Starting nanobody: QVQLQESGGGLVQPGGSLRLSCAASGSTSSIFLTGWYRQDPGKGRELVALITSDGITSYAGSVKGRFTISRDNAKNTVYLEMSSLKPEDTAVYYCNANTFGDRGELKSFWGQGTQVTVSS

Target: MGNGEIVNGHGPLTLQKALDIARDNESGVDPSVYAFLQRELQSVWSKLLAQPDDYVFTRDEFGLFNYFRQQYDGNEVATKAVQRFWNHYRNADPASRG

Predicted structure:
Amino acid sequence: MGNGEIVNGHGPLTLQKALDIARDNESGVDPSVYAFLQRELQSVWSKLLAQPDDYVFTRDEFGLFNYFRQQYDGNEVATKAVQRFWNHYRNADPASRG
Amino acid sequence: QVQLQESGGGLVQPGGSLRLSCAASGSTSSIFLTGWYRQDPGKGRELVALITSDGITSYAGSVKGRFTISRDNAKNTVYLEMSSLKPEDTAVYYCNANTFGDRGELKSFWGQGTQVTVSS
Repeated sequence: MGNGEIVNGHGPLTLQKALDIARDNESGVDPSVYAFLQRELQSVWSKLLAQPDDYVFTRDEFGLFNYFRQQYDGNEVATKAVQRFWNHYRNADPASRG
Repeated sequence: QVQLQESGGGLVQPGGSLRLSCAASGSTSSIFLTGWYRQDPGKGRELVALITSDGITSYAGSVKGRFTISRDNAKNTVYLEMSSLKPEDTAVYYCNANTFGDRGELKSFWGQGTQVTVSS
């Protein structure tokens, strides 16, 4: 259907751009940015739960997942997924651990 | 904005079965992830099972094959069917729902808990 991805002043939303906007706005975020993040977070959770012991987040998915980290207190699937991400990227790129 | 009411707990013998219910009311259309957790006295909460709004499920290793999480969207209710119950399943079970708030923020809601006791 329509390709209305251009938003005034923002261009097409990517996950990284949406996260940057959300992180920069202390008092609230444009509802369309939150709607985008909501859809992406739902997708990330579905992927994670389909392979709860094996799924490795991309860097952008980790950024999104971790932005909402307070929601996961006590959730071992989330905790292990975060640990798995760090083990994967720290072992693959030691220079990025700082 | 979301209220969760658990029910179905009780006393059961080892090997028995129970069905827990978590009825949601209020602004339920934005619930995207629901879970069951359990807690022993003096310990932190332990995740038992999760279900997404599109039906993807996941289970703690200790309950795989014995517990089933499901949802009935018409009733805004999530269930935990527990079978082959063991004394170590004894705990207070809590329902948790993750939702989006009025301004798109994530919110987490908890029920009051329901006691499950597995004892001979």

The target is a peptide-N4-(N-acetyl-beta-glucosaminyl)asparagine amidase A from Botryosphaeriales, possibly just one domain of it. Everything below about structure and binding was computed, and none of it was measured. Numbering is sequential along each chain, so the nanobody numbers are not a standard antibody scheme.

The starting nanobody sat on a largely helical face of the target. Its CDR1 placed Phe32 against the target's Leu41, Gln42 and Trp45, with Leu33 also on Trp45. In CDR2, Leu50, Thr52, Ile56 and Ser58 gathered around the target's Leu49, and Asp54 hydrogen-bonded to Ser46. In CDR3, Phe100 met the target's Gln38, while Leu106 lay against Leu41, Phe68 and Gln71. Two framework residues helped: Tyr37 hydrogen-bonded to the target's Asn75, and Leu47 touched Val77.

Each round was tested against the running best, meaning the best design up to that point.

### Round 1: S58I

The S58I mutation in CDR2 was disfavored by the calculation, so the starting design remained the running best. Ser58 had rested against the target's Leu49. With Ile58 the model gave no reliable pose, so its new contacts can't be read. The larger side chain may have been hard to fit beside Leu49.

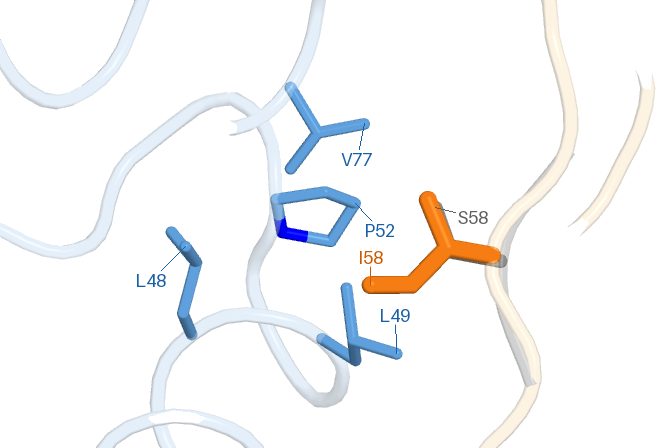
S58I, with the old side chain in gray, the new one in orange and the target's Leu48, Leu49, Pro52 and Val77 in blue, the variant laid onto the earlier pose. The close-ups each come from a single predicted structure, whose polar contacts are dashed; the text goes by what most predictions agree on, which may be fewer bonds.

### Round 2: I56F

I56F, also in CDR2, was expected to be a much weaker binder, and the running best stood. Ile56 had been in contact with the target's Ser46, Leu49 and Ala50. No trustworthy placement came back for Phe56. Both residues are hydrophobic, so the likelier problem is the size of the aromatic ring.

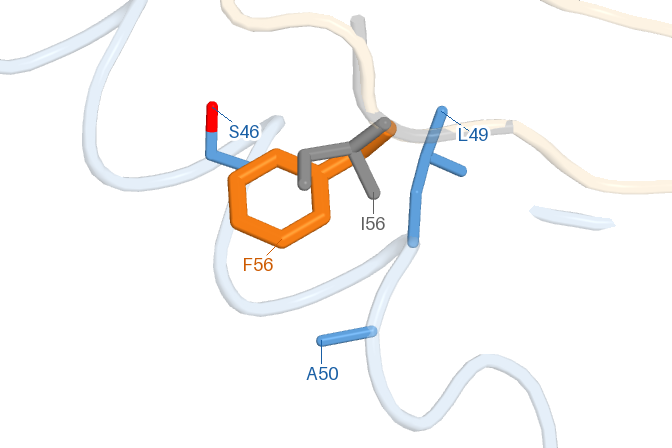
I56F beside the target's Ser46, Leu49 and Ala50, the variant laid onto the earlier pose.

### Round 3: N98E/K107E

Two CDR3 mutations were made together, N98E/K107E, and the predicted effect was strongly negative. The running best was kept. Asn98 and Lys107 had each made only marginal contact with the target's Gln71, and the variant's pose was too uncertain to show what replaced them. The pair added two negative charges and removed a positive one, which may have suited this region poorly. The round can't say which mutation mattered more.

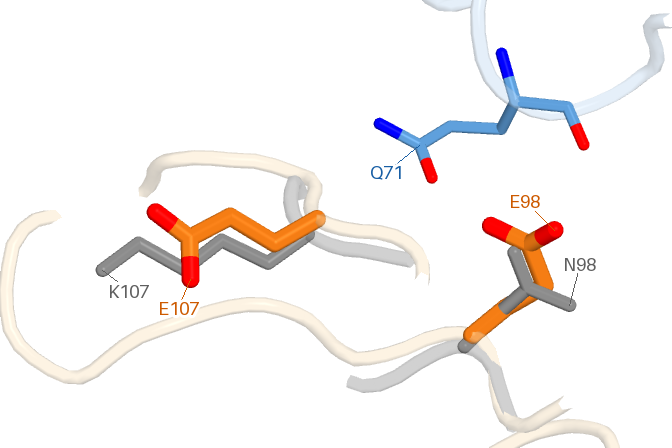
N98E/K107E near the target's Gln71, the variant laid onto the earlier pose.

### Round 4: I56F/K107R

I56F/K107R was strongly disfavored by the calculation, leaving the running best unchanged. Ile56 had its contacts with the target's Ser46, Leu49 and Ala50, while Lys107 only grazed Gln71. Again the model didn't commit to a pose. Phe56 had done just as badly by itself, so its bulk is a plausible cause here too, but K107R was never tested alone.

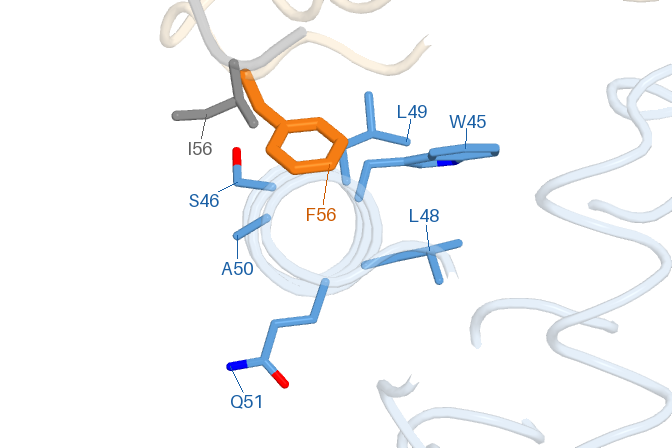
The I56F part of the double mutant, with the target's Trp45, Ser46, Leu48, Leu49, Ala50 and Gln51, the variant laid onto the earlier pose.

### Round 5: L33V/R103Y

L33V in CDR1 and R103Y in CDR3 were combined, and the pair was expected to be a weaker binder than the running best, which was retained. Leu33 had packed against the target's Trp45, and Arg103 had lightly touched Ser27 and Tyr34. Neither replacement could be placed with confidence. Val33 is smaller and may have filled the space by Trp45 less well, but the two effects can't be separated.

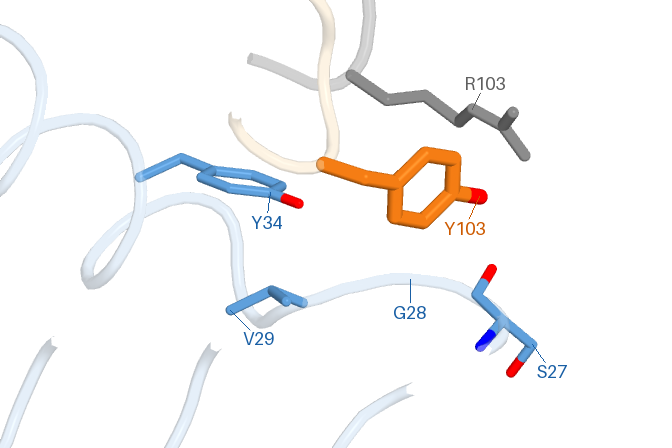
The R103Y part of the double mutant, with the target's Ser27, Gly28, Val29 and Tyr34, the variant laid onto the earlier pose.

### Round 6: L106S

L106S, in CDR3, was strongly favored by the calculation and became the new running best. Leu106 had covered the target's Leu41, Phe68 and Gln71, with a backbone hydrogen bond to Gln71. Ser106 gave up Leu41 but stayed on Phe68 and Gln71, and still hydrogen-bonded to Gln71. Nearby, Phe32 now reached the target's Gln71 and Tyr72, and Asn98 packed against Gln71. A small polar side chain probably suits the polar Gln71 better than leucine did.

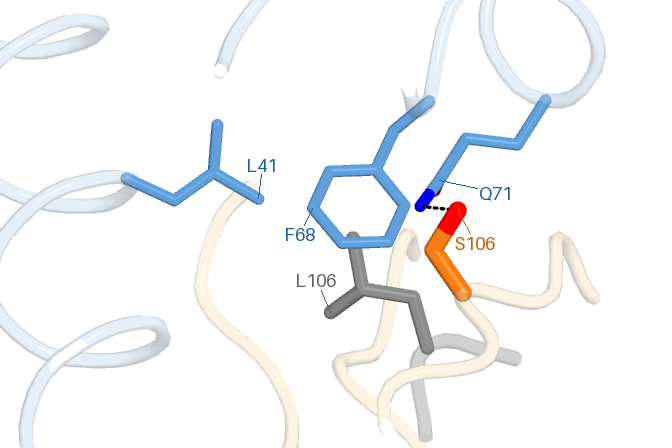
L106S with the target's Leu41, Phe68 and Gln71.

### Round 7: F32Y

For F32Y, in CDR1, the calculation saw essentially no difference, so the running best was not replaced. Phe32 had touched the target's Leu41, Gln42, Trp45, Gln71 and Tyr72. Tyr32 kept all of these except Gln71 and added a hydrogen bond to Tyr72. The ring was preserved, and the gain and loss may roughly have cancelled.

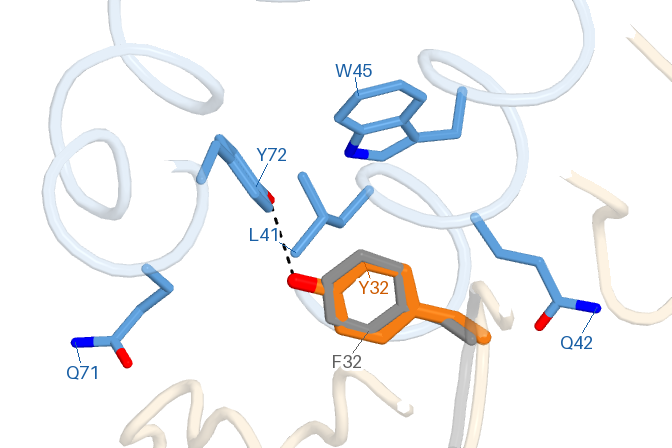
F32Y with the target's Leu41, Gln42, Trp45, Gln71 and Tyr72.

### Round 8: L50T

L50T, in CDR2, was expected to be a far weaker binder, and the running best carried on. Leu50 had packed against two hydrophobic target residues, Leu49 and Val77. Thr50 had no dependable pose. Threonine is smaller and more polar, so it was probably a poor partner for that greasy pair.

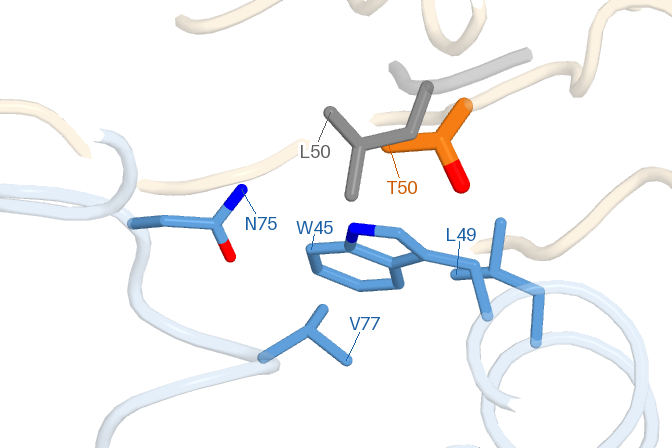
L50T with the target's Trp45, Leu49, Asn75 and Val77.

### Round 9: D54N/I56N

D54N/I56N changed two CDR2 residues at once, and the predicted effect was strongly negative. The running best held. Asn54 preserved the hydrogen bond that Asp54 had made to the target's Ser46. Asn56 kept Ser46 and Leu49 but lost Ala50, and the binder's Leu47 moved from the target's Val77 to Asn75. A polar side chain in place of Ile56 is a reasonable suspect, though the contacts lost look modest for so large a drop, and D54N was not isolated.

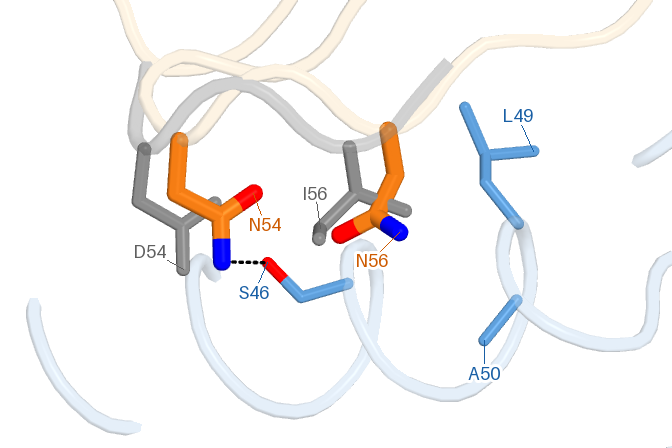
D54N/I56N with the target's Ser46, Leu49 and Ala50.

### Round 10: S53R/I56V

S53R/I56V, both in CDR2, was favored by the calculation and took over as the running best. Val56 held the same three target residues as Ile56: Ser46, Leu49 and Ala50. Ser53 had hydrogen-bonded to the target's Gln42, whereas Arg53 scarcely met it. Asp54 picked up a hydrogen bond to Gln42, and Thr52 gained one to Ser46. Phe32 lost its contacts with Gln42 and Gln71. The new hydrogen bonds may account for the gain, but credit can't be divided between the two mutations.

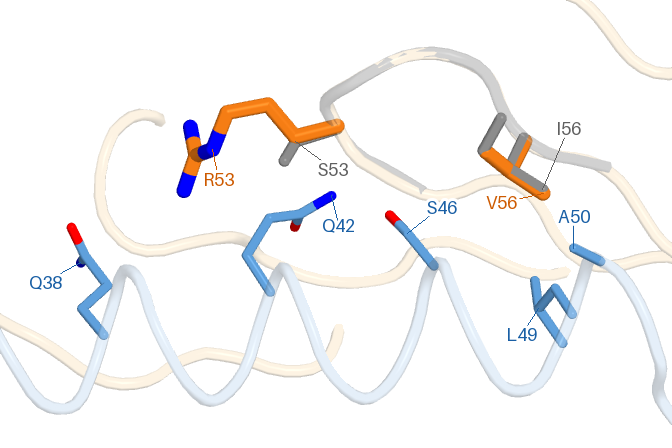
S53R/I56V with the target's Gln38, Gln42, Ser46, Leu49 and Ala50.

### Round 11: F100A

Cutting a CDR3 aromatic back to a methyl group, F100A was predicted to bind less well, and the running best stayed in place. Phe100 had spanned the target's Tyr34, Leu37, Gln38 and Phe68, with a backbone hydrogen bond to Gln38. Ala100 kept only Gln38 and Phe68, without that hydrogen bond. Phe32 regained Gln71, which evidently didn't compensate. The simplest reading is lost hydrophobic surface.

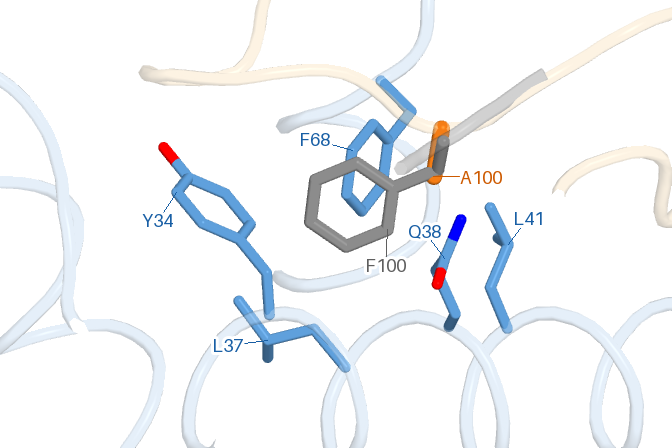
F100A with the target's Tyr34, Leu37, Gln38, Leu41 and Phe68.

### Round 12: G104S

G104S, in CDR3, was heavily disfavored by the calculation, so the running best didn't change. Gly104 had only brushed the target's Tyr34, and Ser104 made no lasting contact at all. The visible damage was elsewhere: the hydrogen bond from Asn98 to the target's Gln71 disappeared, as did the backbone hydrogen bonds from Thr99 to Gln71 and from Phe100 to Gln38. Phe32 gained contact with Gln71. Adding a side chain here may have disturbed the loop.

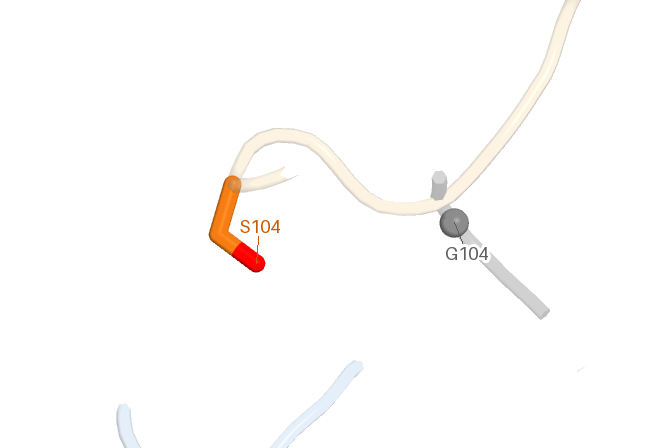
G104S, with the old binder laid onto the new pose and no target residue close enough to be drawn.

### Round 13: L33I

L33I kept CDR1 position 33 hydrophobic, yet it was expected to be a much weaker binder, and the running best survived. Leu33 had packed against the target's Trp45, while Ile33 had no confident placement. Leucine and isoleucine are the same size and differ in branching, so shape may matter here, but the contacts don't demonstrate it.

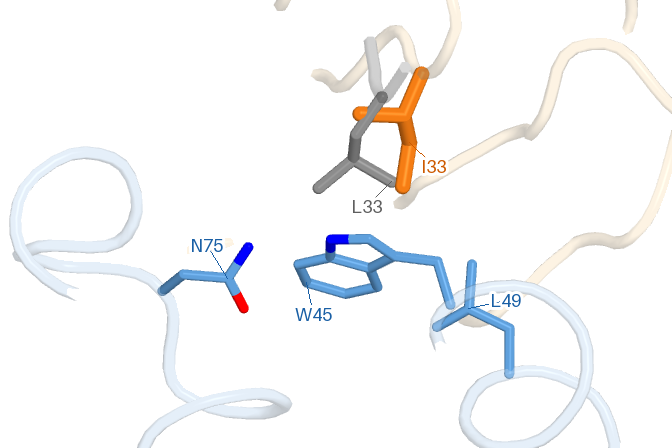
L33I with the target's Trp45, Leu49 and Asn75.

### Round 14: K107H

The predicted effect of K107H, in CDR3, was negative, and the running best was retained. His107 made the same marginal contact with the target's Gln71 as Lys107. Arg103 gained a backbone hydrogen bond to Tyr34, while Asp54 lost its hydrogen bond to Gln42. That exchange doesn't clearly explain the result.

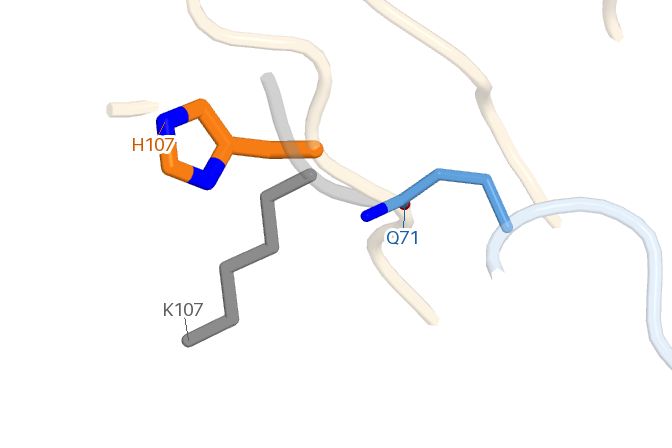
K107H with the target's Gln71.

### Round 15: D102L

D102L, in CDR3, was favored by the calculation and became the running best. Asp102 had barely met the target's Pro31 and Tyr34. Leu102 packed against Val29, Tyr34 and Tyr67, and neighboring Arg103 settled on Gly28. The backbone hydrogen bond from Phe100 to Gln38 was lost. Replacing a charged side chain with a hydrophobic one probably suited this patch of valine and tyrosines.

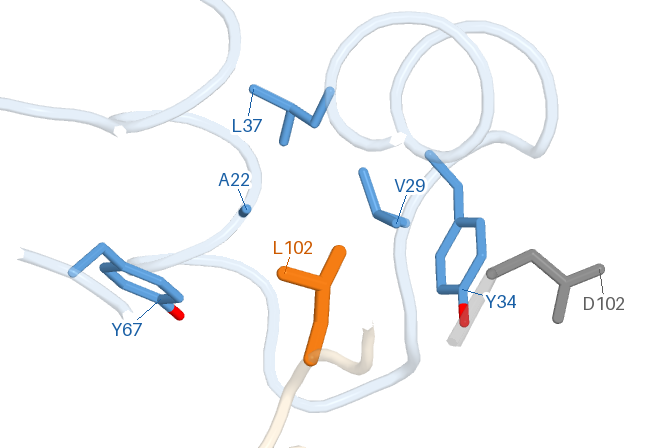
D102L with the target's Ala22, Val29, Tyr34, Leu37 and Tyr67, the old binder laid onto the new pose.

### Round 16: L33G/L102I

L33G/L102I, spanning CDR1 and CDR3, was expected to be a far weaker binder than the running best, which was kept. Leu33 had been on the target's Trp45, and Leu102 on Val29, Tyr34 and Tyr67. The model offered no reliable pose for either replacement. Gly33 has no side chain to cover Trp45, a likely handicap, but the share due to L102I is unknown.

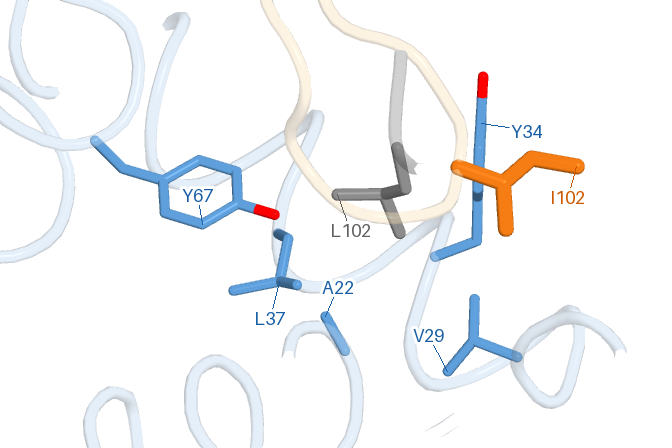
The L102I part of the double mutant, with the target's Ala22, Val29, Tyr34, Leu37 and Tyr67, the variant laid onto the earlier pose.

### Round 17: F32G

With F32G, in CDR1, the predicted effect was strongly negative, and the running best stood. Phe32 had packed against the target's Leu41, Trp45 and Tyr72. Gly32 offered only a backbone hydrogen bond to Gln42. Also lost were the backbone hydrogen bond from Ser29 to Gln38, the contact of Val56 with Ala50, and the hydrogen bond from Asn98 to Gln71. Losing the aromatic side chain is the most obvious cause.

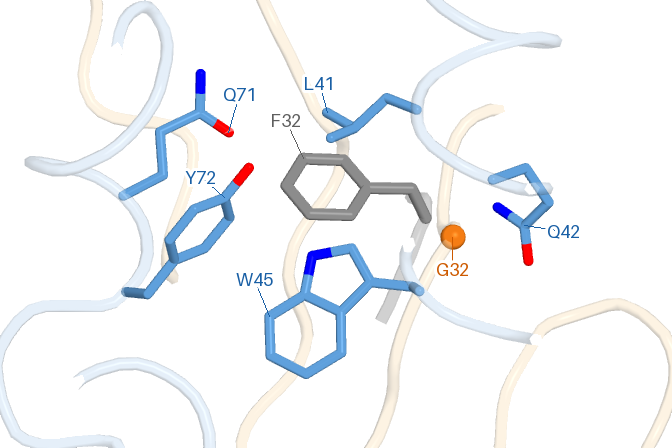
F32G with the target's Leu41, Gln42, Trp45, Gln71 and Tyr72.

### Round 18: F100E

F100E, in CDR3, was strongly disfavored by the calculation, and the running best was unchanged. Phe100 had been in contact with the target's Tyr34, Leu37, Gln38, Leu41 and Phe68. Glu100 could not be placed reliably. A negative charge was probably a poor match for such a mostly hydrophobic pocket.

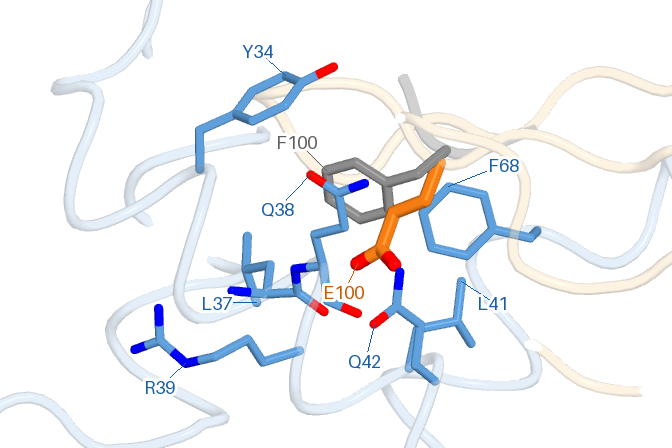
F100E with the target's Tyr34, Leu37, Gln38, Arg39, Leu41, Gln42 and Phe68, the variant laid onto the earlier pose.

### Round 19: T99S/F100S

T99S/F100S, neighbors in CDR3, was expected to bind much more weakly, so the running best was kept. Ser100 replaced Phe100's broad packing with one hydrogen bond to the target's Gln38. Ser99 barely reached Gln71, where Thr99 had made a backbone hydrogen bond. Hydrogen bonds from Ser29 to Gln38 and from Asn98 to Gln71 also went, as did Leu102's contact with Tyr67. The lost aromatic surface probably hurt, though T99S was not tested alone.

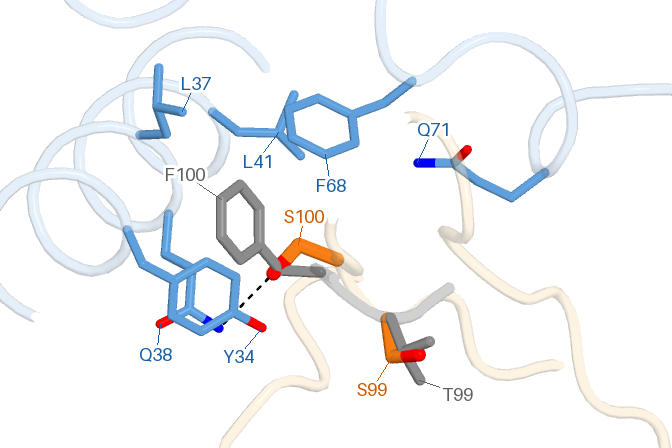
T99S/F100S with the target's Tyr34, Leu37, Gln38, Leu41, Phe68 and Gln71.

### The final design

The overall best was the design from round 15, carrying S53R, I56V, D102L and L106S. It was strongly favored over the starting design by the calculation, with a confident predicted interface.

Final nanobody: QVQLQESGGGLVQPGGSLRLSCAASGSTSSIFLTGWYRQDPGKGRELVALITRDGVTSYAGSVKGRFTISRDNAKNTVYLEMSSLKPEDTAVYYCNANTFGLRGESKSFWGQGTQVTVSS

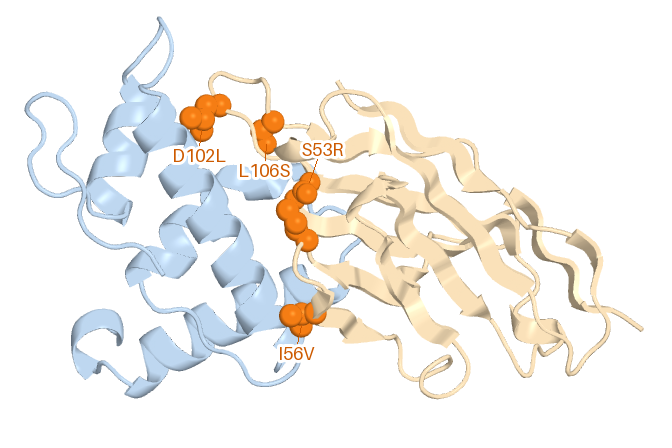
The whole final complex, with the target in pale blue, the binder in pale orange and the side chains that differ from the start shown as orange spheres.

### What this target wants from a binder

The predictions favored an aromatic side chain at binder position 32, against the target's Leu41, Trp45 and Tyr72. Phenylalanine and tyrosine were about equal there, and glycine did far worse. Position 100 favored phenylalanine, which filled the pocket formed by the target's Tyr34, Leu37, Gln38, Leu41 and Phe68. Alanine was worse, glutamate much worse, and serine also much worse, though alongside T99S.

Leucine was the best residue tried at position 33, against the target's Trp45. Isoleucine alone was strongly disfavored, while valine and glycine failed only in combinations. Leucine also beat threonine at position 50, facing the target's Leu49 and Val77. Position 56 favored a mid-sized aliphatic residue: phenylalanine was too much, asparagine did badly alongside D54N, and valine was carried forward together with S53R. At position 58, serine was preferred to isoleucine.

In CDR3, leucine at position 102 suited the target's Val29, Tyr34 and Tyr67 better than aspartate did. Near the target's Gln71, serine at position 106 gave the largest single gain, and the final model also had Asn98 hydrogen-bonding to Gln71. Gly104 was best left alone, and so was Lys107: histidine was worse, and glutamate and arginine appeared only in pairs that failed.

Overall, the predictions favored keeping the hydrophobic and aromatic anchors, placing small polar side chains near Gln71, and avoiding charge in the Phe100 pocket or extra bulk around Leu49.